Scientist: The target is a YkgJ family cysteine cluster protein from the PVC group, or possibly one domain of it: MGTWNCQRCGNCCRWPGIVKVNDTEIANIAKYLEMNEDDFLDQYTELRPDRKGLTLISKEDDSCIFLEGKNHCTIQPVKPQQCSDFLVKWFPKPEDNCDAIYTEDENSS

The starting binder is an antibody Fv: VH: EVQLVESGGGLVKPGGSLKLSCAASGFTFRIRDMSWVRQTPEKRLEWVAMIDGKDGNTYYPDSVKGRFTISRDNAKNTLYLQMSSLRSEDTAMYYCARLNSYGSFRYWGQGTLVTVSS VL: DIQMTQSPASQSASLGESVTITCLASQTSDLLFAWYQQKPGKSPQLLIYAASRLKDGVPSRFSGSGSGTKFSFKISSLQAEDFVSYYCQQEYEYIFTFGGGTKLEIK

Modelled complex:
């Protein structure tokens, strides 16, 4: 068993896919951005394909709307739980092109 | 602020054609789902067309499919509704509306009246 | 297509009372459900979306609830300006359907 260590490549914010947001996260992000929730939903979200909730929208290149430059998330302090759980509860596939480094436990062998 | 201003309504005979316009301002028009909704003289609200912002896909109820065409000109921030083969039951106030993420009509114009009468 | 039954079609009430309007949908819409207010001579205005989310600036005496095929809209402590028309609306598979409307009249 080991640990994944992020190398701050920013590529997890460039993968096509959905970033789920719930009502609590919507409120926190809207407050952080100093905007009302109707405007936040209007500008930064769309309906998920499963129609059971919202996702953050993407830029034209499929990267996250809040990705700035190579690896800066403009909402880092209030990022959705799905983003916070990366490399803790869910992990990159080989094809995801993530620079994270996996380190084995000292007690193997 | 968001503004939607419809125009092009008027009196037309059954079987005739009419093209409505909606001038949009105060938001990034090209990425927004836009719709036409009408209100009959009996005050019933009826959705008549939607065009999405992503792919330009269009959607219609059966009552107008084949007779109405929604389109947009993103360079002019203008939504259109081309109506043909008009019937007396198409008489209504026609509203331009912008959808939110939950398929709700967050912004409405003031409407333009279409009267189909012989 | 989707059918929407809004009831009642009209309702009389006094200032300070509460009223409830219901909509029954033929298909499940869950989060894709909204309520609108329309004052005479004006376009409809969104009050509630996502079944229960109050639009910013709408008074807290308005509320919405429901899921599946049954949705309710309530006005508590009616004010004079509330005696106008109300409509529900759902979206299902890119088809948008409104209820028949409810006209609220002062007793």
């Amino acid at each position: 068993m080991g640990t994944w260590n992020c190398q701050r490549c920013g590529n997890c914010c460039r993968w096509p896919g959905i970033v789920k947001v719930n009502d609590t996260e919507i409120a926190n992000i809207a407050k952080y951005l100093e905007m009302n929730e109707d405007d936040f939903l209007d500008q930064y979200t769309e309906l998920r394909p499963d129609r059971k909730g919202l996702t953050l929208i993407s830029k034209e290149d499929d990267s996250c709307i809040f990705l700035e430059g190579k690896n800066h998330c403009t909402i880092q302090p209030v990022k959705p739980q799905q983003c916070s759980d990366f490399l803790v509860k869910w992990f990159p596939k080989p094809e995801d092109n993530c620079d994270a480094i996996y380190t084995e436990d000292e007690n193997s062998s | 602020e968001v503004q939607l201003v419809e125009s092009g309504g008027g009196l037309v005979k059954p079987g005739g054609s009419l093209k409505l316009s909606c001038a949009a301002s105060g938001f990034t028009f090209r990425i927004r789902d836009m719709s036409w909704v009408r209100q009959t003289p009996e005050k019933r609200l009826e959705w008549v067309a939607m065009i999405d912002g992503k792919d330009g896909n269009t959607y219609y109820p059966d009552s107008v499919k084949g007779r109405f065409t929604i389109s947009r000109d993103n360079a002019k921030n203008t939504l259109y509704l081309q109506m043909s083969s008009l019937r007396s039951e198409d008489t209504a106030m026609y509203y331009c509306a912008r959808l939110n993420s939950y398929g709700s009509f967050r912004y409405w114009g003031q409407g333009t009246l279409v009267t189909v009468s012989s | 297509d989707i059918q929407m039954t809004q009831s009642p079609a009209s309702q009389s009430a006094s200032l300070g009372e509460s009223v409830t309007i219901t909509c029954l949908a033929s298909q499940t819409s869950d989060l894709l459900f909204a309520w609108y207010q329309q004052k005479p001579g004006k376009s409809p205005q969104l009050l509630i979306y996502a079944a229960s989310r109050l639009k910013d600036g709408v008074p807290s005496r308005f509320s919405g609830s429901g899921s599946g095929t049954k949705f309710s809209f309530k006005i508590s402590s009616l004010q004079a300006e509330d005696f106008v028309s109300y409509y529900c609306q759902q979206e299902y598979e890119y088809i948008f359907t409104f209820g028949g409307g409810t006209k609220l009249e002062i007793k």

Where do they meet?

Colleague: On a largely acidic surface. I'll prefix heavy-chain residues with H: and light-chain residues with L:, leaving target residues bare and numbering each chain sequentially. H:Arg32, H:Arg98 and H:Arg106 pair with Asp42 on a target helix, where L:Tyr49 lies against Asp38 and Leu41. H:Ser101 and H:Tyr102 reach the neighbouring strands, and L:Glu91 pairs with Arg51 in a loop. All structures and binding effects here are computed, not measured.

Scientist: What happens with L:p.Lys55Arg and L:p.Asp56Trp?

Colleague: This mutant is predicted to be neutral, so the start remains the parent sequence. L:Arg55 gains a salt bridge to Asp38, and the tryptophan removes a negative charge beside that acid. However, H:Ser101 loses hydrogen bonds to Leu41 and Thr45, which may offset the gains.

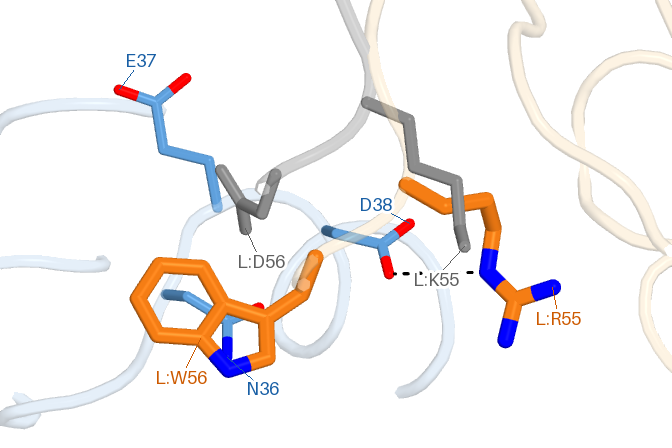
L:p.Lys55Arg and L:p.Asp56Trp near Asn36 and Asp38, with old side chains gray, new ones orange and target residues blue. These views use one predicted model apiece and draw its polar contacts as dashes; the description keeps to bonds found in a majority of the models.

Scientist: And L:p.Tyr49Glu with L:p.Arg53Tyr?

Colleague: The modelled interaction gets weaker. The framework residue L:Tyr49 hydrogen-bonds to Asp38, whereas glutamate only grazes Leu41. L:Tyr53 replaces salt bridges to Asp23 and Glu37 with a hydrogen bond to Glu37. Both changes make the binder more negative, which probably suits this acidic patch poorly.

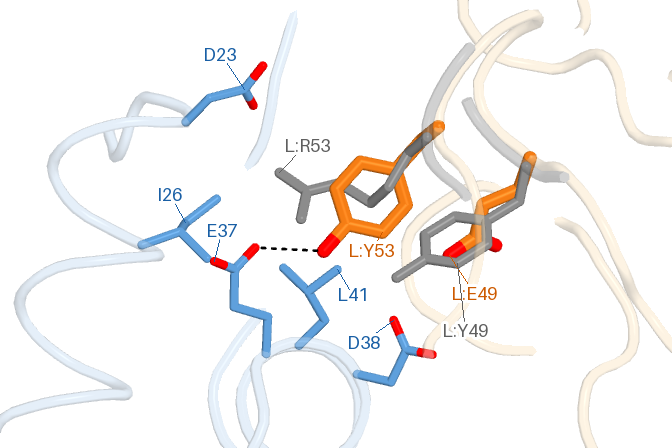
L:p.Tyr49Glu and L:p.Arg53Tyr with target Asp23, Glu37, Asp38 and Leu41.

Scientist: What about H:p.Leu99Arg and L:p.Asp56Pro?

Colleague: They are predicted to be strongly deleterious. In the parent sequence, H:Leu99 skims Asp42 and the L:Asp56 backbone hydrogen-bonds to Asp38. Proline lacks a backbone NH and might disrupt that bond, but the mutant cannot be placed reliably, so the cause is uncertain.

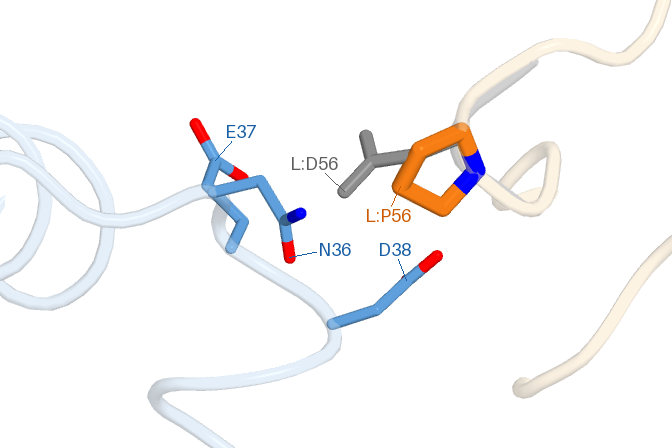
L:p.Asp56Pro laid onto the parent sequence's pose, near target Asn36 and Asp38.

Scientist: How do H:p.Asp33Glu, L:p.Ser29Asn and L:p.Asp56Trp fare?

Colleague: The modelled interaction gets stronger, and this becomes the parent sequence. Previously unengaged positions now reach Arg51: the longer H:Glu33 forms a salt bridge, and L:Asn29 hydrogen-bonds to its backbone. L:Trp56 still rests against Asn36 and Asp38, without aspartate's like charge. No single change can take the credit.

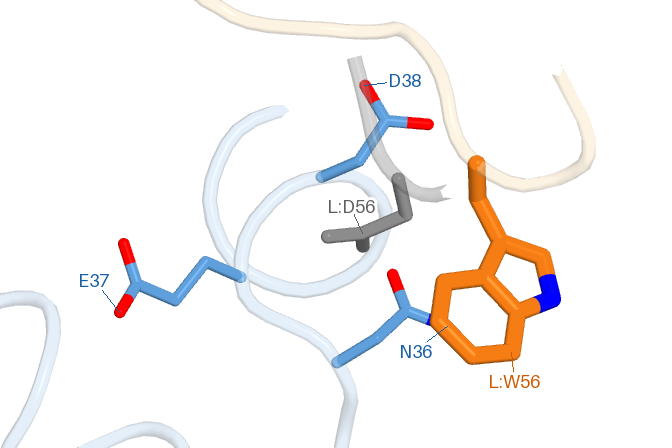
L:p.Asp56Trp beside target Asn36, Glu37 and Asp38.

Scientist: What do H:p.Tyr102Gln, L:p.Trp56His and L:p.Glu91Trp do?

Colleague: Together they are predicted to be deleterious. H:Gln102 keeps Leu54 but loses Leu41, and L:His56 gives up packing against Asp38. L:Trp91 lies against Leu47 and Arg51, but the salt bridges from L:Glu91 and H:Glu33 to Arg51 disappear. The new packing apparently cannot cover these losses.

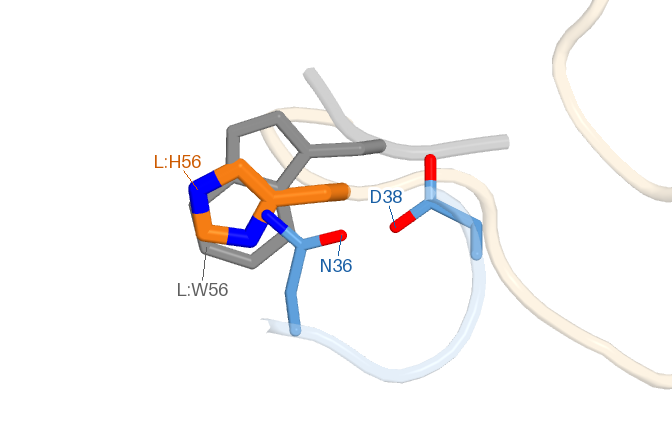
L:p.Trp56His beside target Asn36 and Asp38.

Scientist: And H:p.Asp52Thr with L:p.Lys55Arg?

Colleague: This pair is predicted to be beneficial and joins the parent sequence. The contacts hardly explain it: H:52 has no stable partner before or after, and L:55 still only brushes Asp38. Elsewhere, L:Tyr94 gains a hydrogen bond to the Pro49 backbone. Shedding a negative charge may help against an acidic site.

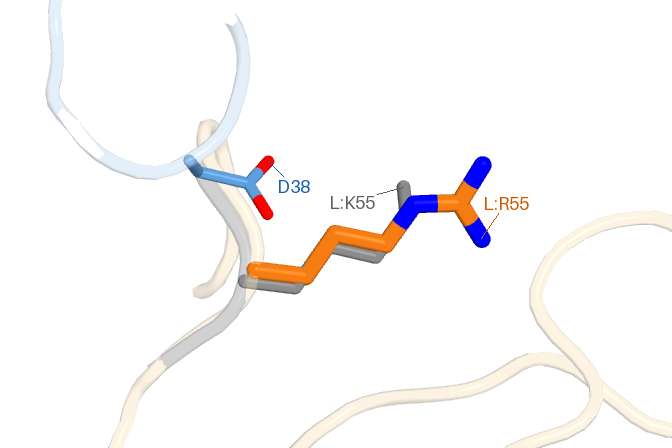
L:p.Lys55Arg near target Asp38.

Scientist: What about L:p.Asp30Glu and L:p.Glu93Asn?

Colleague: The modelled interaction is essentially unchanged, so neither is kept. Neither acid at L:30 engages the target, and L:Asn93 loses only a glancing contact with Arg51.

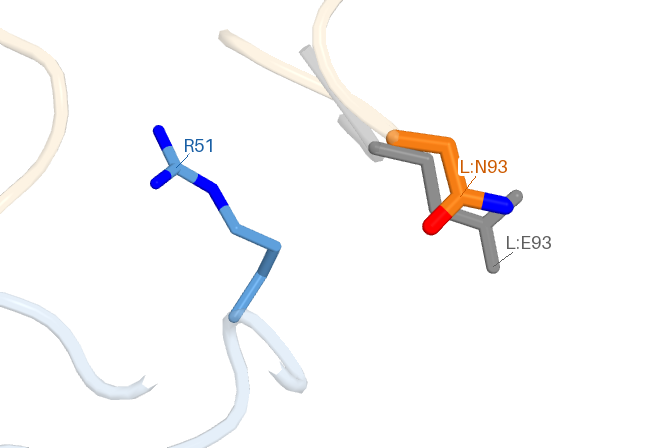
L:p.Glu93Asn near target Arg51.

Scientist: Suppose the changes are H:p.Arg106Lys and L:p.Tyr94Gly?

Colleague: The prediction is neutral, and the parent sequence stands. Lysine keeps the salt bridges to Asp38 and Asp42 but misses Asp39. Glycine loses the Pro49 bond and most contact with Arg51, while L:Glu91 settles against that arginine, perhaps compensating.

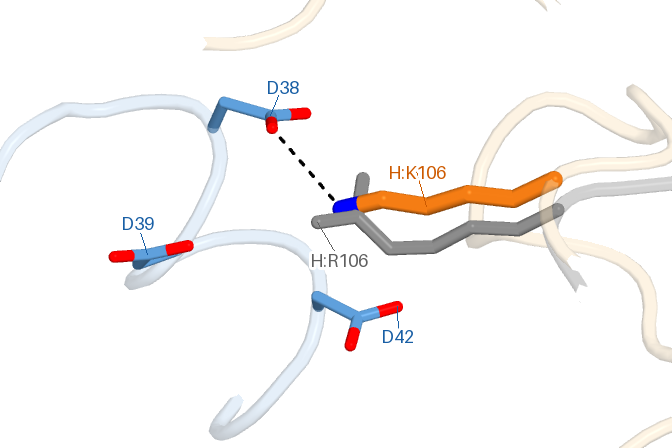
H:p.Arg106Lys with target Asp38, Asp39 and Asp42.

Scientist: And H:p.Arg106Lys alongside H:p.Ile31Asn and L:p.Glu93Asn?

Colleague: That is also predicted to be neutral and is not adopted. Lysine again holds Asp38 and Asp42, suggesting that positive charge does much of the work here. H:Asn31 loosens the contact with Ile57, and L:93 stays marginal. H:Arg32 and H:Tyr107 lose hydrogen bonds to Gln43 and Asp42 respectively, while L:Asn29 regains its bond to Arg51.

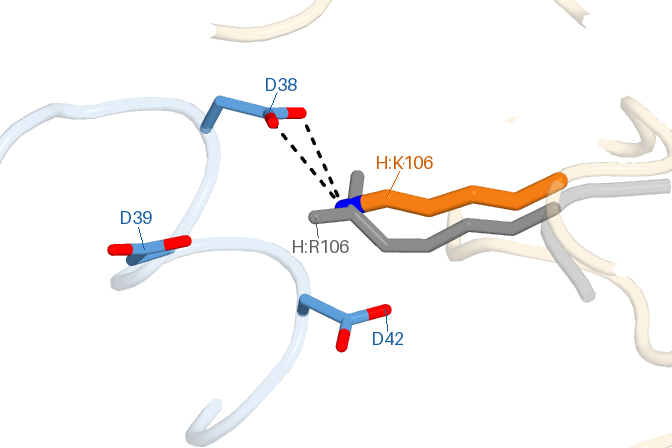
H:p.Arg106Lys facing target Asp38, Asp39 and Asp42.

Scientist: How about H:p.Ile31Leu, H:p.Tyr107Met and L:p.Tyr49His?

Colleague: The modelled interaction gets much weaker. H:Leu31 loses Ile57, H:Met107 loses the tyrosine's hydrogen bond and packing with Asp42, and L:His49 only skims Asp38 and Leu41. H:Arg106 also lets go of Asp38. The tyrosines plausibly suit this helix because each offers a broad ring and a hydroxyl for an acid, though their effects aren't separated.

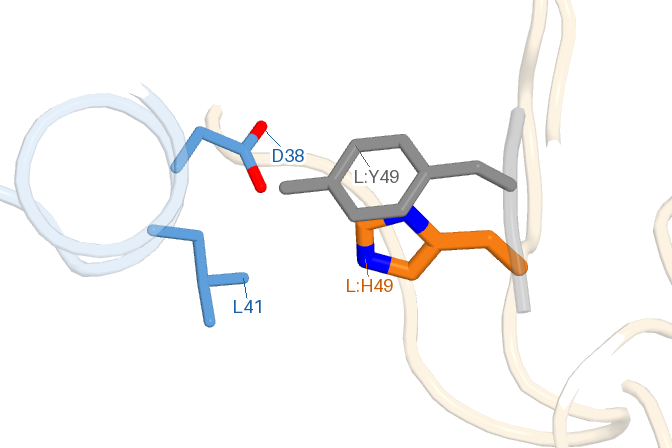
L:p.Tyr49His beside target Asp38 and Leu41.

Scientist: What comes of H:p.Lys54Arg, H:p.Ser101Pro and L:p.Arg53Ile?

Colleague: They are predicted to be neutral overall, leaving the parent sequence in place. H:Lys54 has no stable partner at this stage, whereas arginine pairs with Glu46 and hydrogen-bonds to Ser58. Proline trades serine's hydrogen bonds and strand contacts for packing against Leu41, and L:Ile53 drops the bridges to Asp23 and Glu37. Gains and losses may cancel.

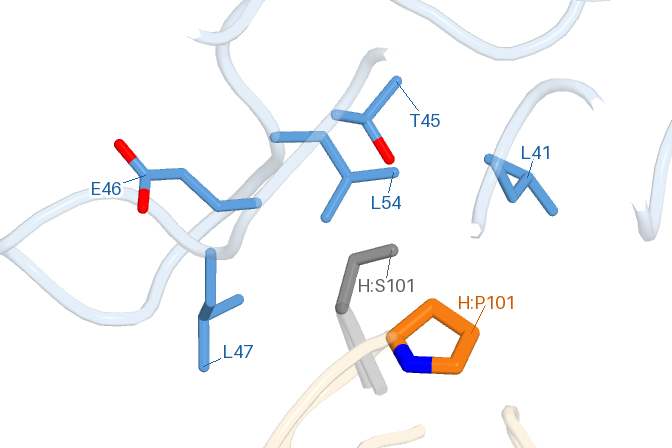
H:p.Ser101Pro among target Leu41, Thr45, Glu46 and Leu54.

Scientist: And L:p.Arg55Asp with L:p.Tyr94Leu?

Colleague: This mutant is predicted to be strongly deleterious. L:Asp55 puts a negative charge near Asp38, which loses its bridge to H:Arg106. L:Leu94 keeps contact with Arg51 but loses the Pro49 bond. Since glycine at L:94 is tolerated in another mutant, repulsion at L:55 seems the likelier cause.

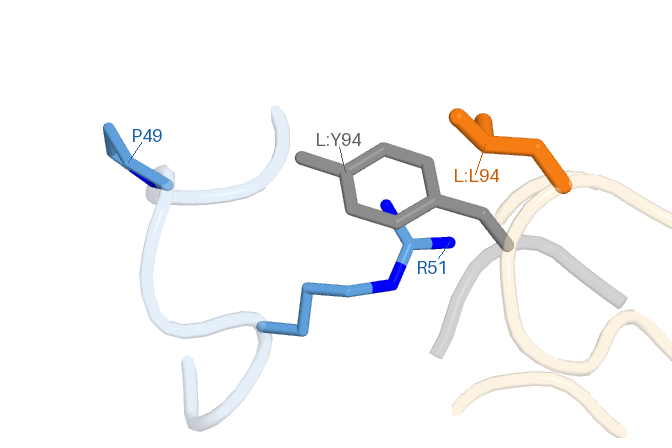
L:p.Tyr94Leu beside target Pro49 and Arg51.

Scientist: What about H:p.Gly103Ala and L:p.Leu31Pro?

Colleague: The modelled interaction holds about level, and neither is carried forward. Alanine adds a faint contact with Arg51 to the one with Leu47, while L:31 stays unengaged. H:Tyr107 loses its hydrogen bond to Asp42 without evident cost.

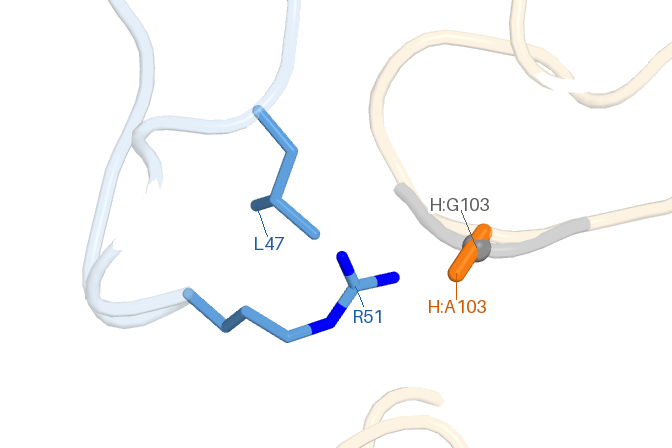
H:p.Gly103Ala near target Leu47 and Arg51.

Scientist: How do H:p.Arg32Tyr, H:p.Arg106Lys and L:p.Trp56Asp compare?

Colleague: They are predicted to be deleterious. H:Arg32 hydrogen-bonds to the backbone of Asp42, Gln43 and Thr45, while tyrosine reaches only Asp42. L:Asp56 bonds to Asn36 but returns an acid to Asp38's side, and the bridge from H:Glu33 to Arg51 goes. Lysine misses Asp39, as in the neutral mutants, so the other changes look more responsible.

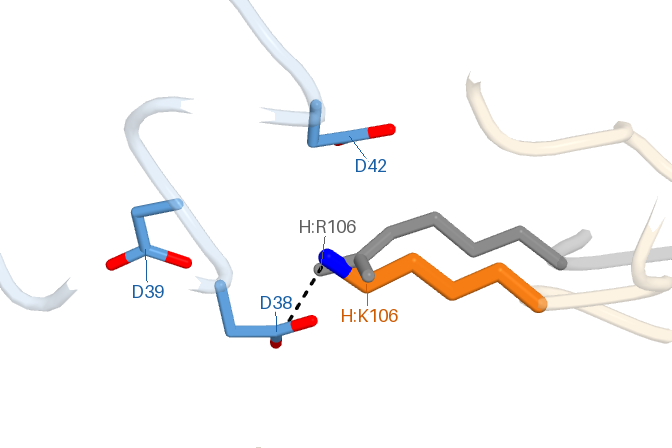
H:p.Arg106Lys near target Asp38, Asp39 and Asp42.

Scientist: And H:p.Ile31Gln with L:p.Glu93Arg?

Colleague: The predicted effect is neutral, so the parent sequence stays. Glutamine exchanges packing against Ile57 for a hydrogen bond to the Ser58 backbone. L:Arg93 loses a slight contact with Arg51, and tolerance of this charge reversal suggests a peripheral position.

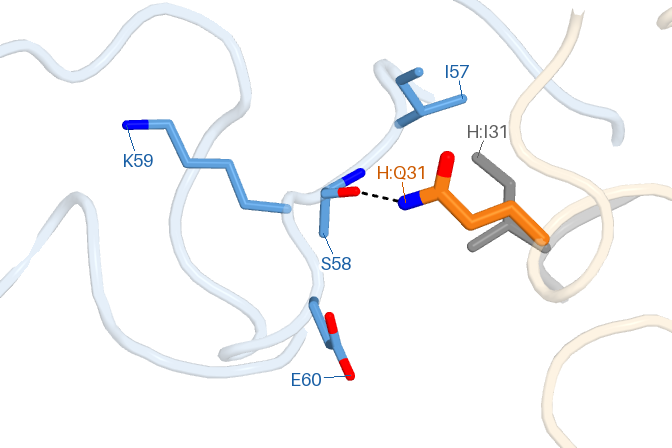
H:p.Ile31Gln beside target Ile57 and Ser58.

Scientist: What happens with H:p.Tyr102Gly and L:p.Tyr49Asn?

Colleague: The modelled interaction gets far weaker. In the parent sequence both rings lie against Leu41, with H:Tyr102 also covering Leu54 and L:Tyr49 bonding to Asp38. Removing them probably strips away central packing, but the mutant has no dependable structure to confirm that.

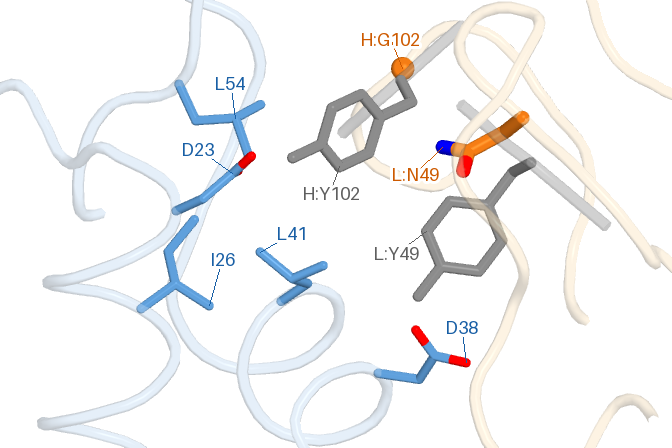
H:p.Tyr102Gly and L:p.Tyr49Asn with target Asp38, Leu41 and Leu54.

Scientist: How about H:p.Glu33Tyr and H:p.Gly103Asn?

Colleague: This mutant is predicted to be neutral and is set aside. H:Tyr33 loses the salt bridge to Arg51, and packing against Leu41, Thr45 and Ile57 thins. H:Asn103 brushes Arg51 as well as Leu47, and the L:Glu91 backbone gains a hydrogen bond to Arg51, which may partly compensate.

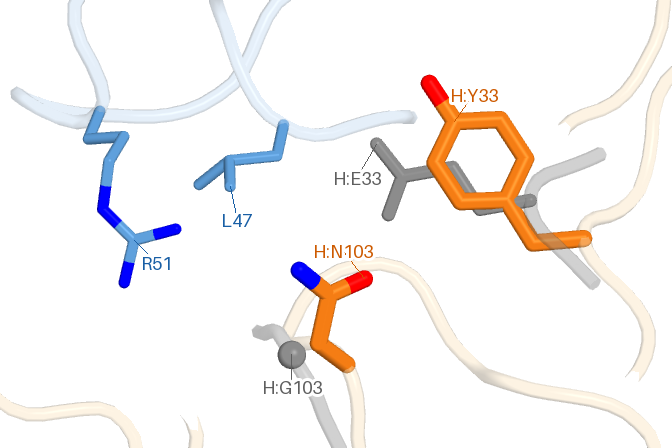
H:p.Glu33Tyr and H:p.Gly103Asn near target Leu47 and Arg51.

Scientist: And H:p.Tyr102Trp, H:p.Arg106Glu and L:p.Tyr49Arg?

Colleague: The combination is predicted to be strongly deleterious. It replaces both tyrosines around Leu41 and puts an acid where arginine pairs with Asp38, Asp39 and Asp42. Repulsion and disturbed packing are plausible, although the mutant's position is too uncertain to read contacts from.

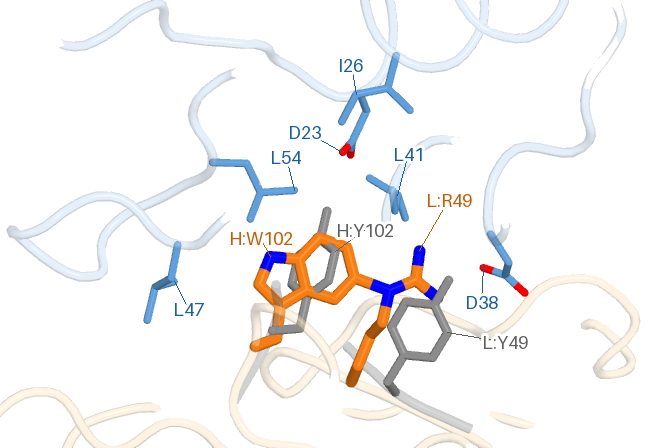
H:p.Tyr102Trp and L:p.Tyr49Arg with target Asp38, Leu41 and Leu54.

Scientist: Which design comes out best overall?

Colleague: The one carrying H:p.Asp33Glu, H:p.Asp52Thr, L:p.Ser29Asn, L:p.Lys55Arg and L:p.Asp56Trp: VH: EVQLVESGGGLVKPGGSLKLSCAASGFTFRIREMSWVRQTPEKRLEWVAMITGKDGNTYYPDSVKGRFTISRDNAKNTLYLQMSSLRSEDTAMYYCARLNSYGSFRYWGQGTLVTVSS VL: DIQMTQSPASQSASLGESVTITCLASQTNDLLFAWYQQKPGKSPQLLIYAASRLRWGVPSRFSGSGSGTKFSFKISSLQAEDFVSYYCQQEYEYIFTFGGGTKLEIK

Its modelled interaction is much stronger than the starting design's, and its interface is predicted with moderate confidence.

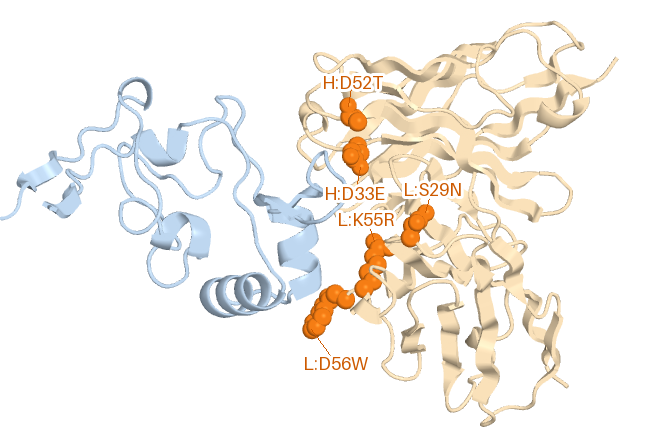
The final complex, with the target pale blue, the binder pale orange and side chains that differ from the start as orange spheres.

Scientist: So what does this target want from a binder?

Colleague: The predictions favor positive charge facing the acidic helix: H:Arg98 at Asp42, and arginine or lysine at H:106 for Asp38 and Asp42. They also favor H:Arg32 for bonding to the target backbone, and tyrosines at L:49 and H:102 around Leu41, with H:Tyr107 against Asp42. Every mutant replacing one of those tyrosines fares worse, though always with other changes present.

Near Asp38, the preferred pattern is a basic residue at L:55 and an uncharged tryptophan at L:56. Acids fit opposite Arg51, at L:91 and H:33, although the latter appears replaceable. L:93 and H:103 tolerate some variety. The predictions argue against stripping the rings from around Leu41, and against acids at L:49, L:55 or H:106, where they would face the target's own.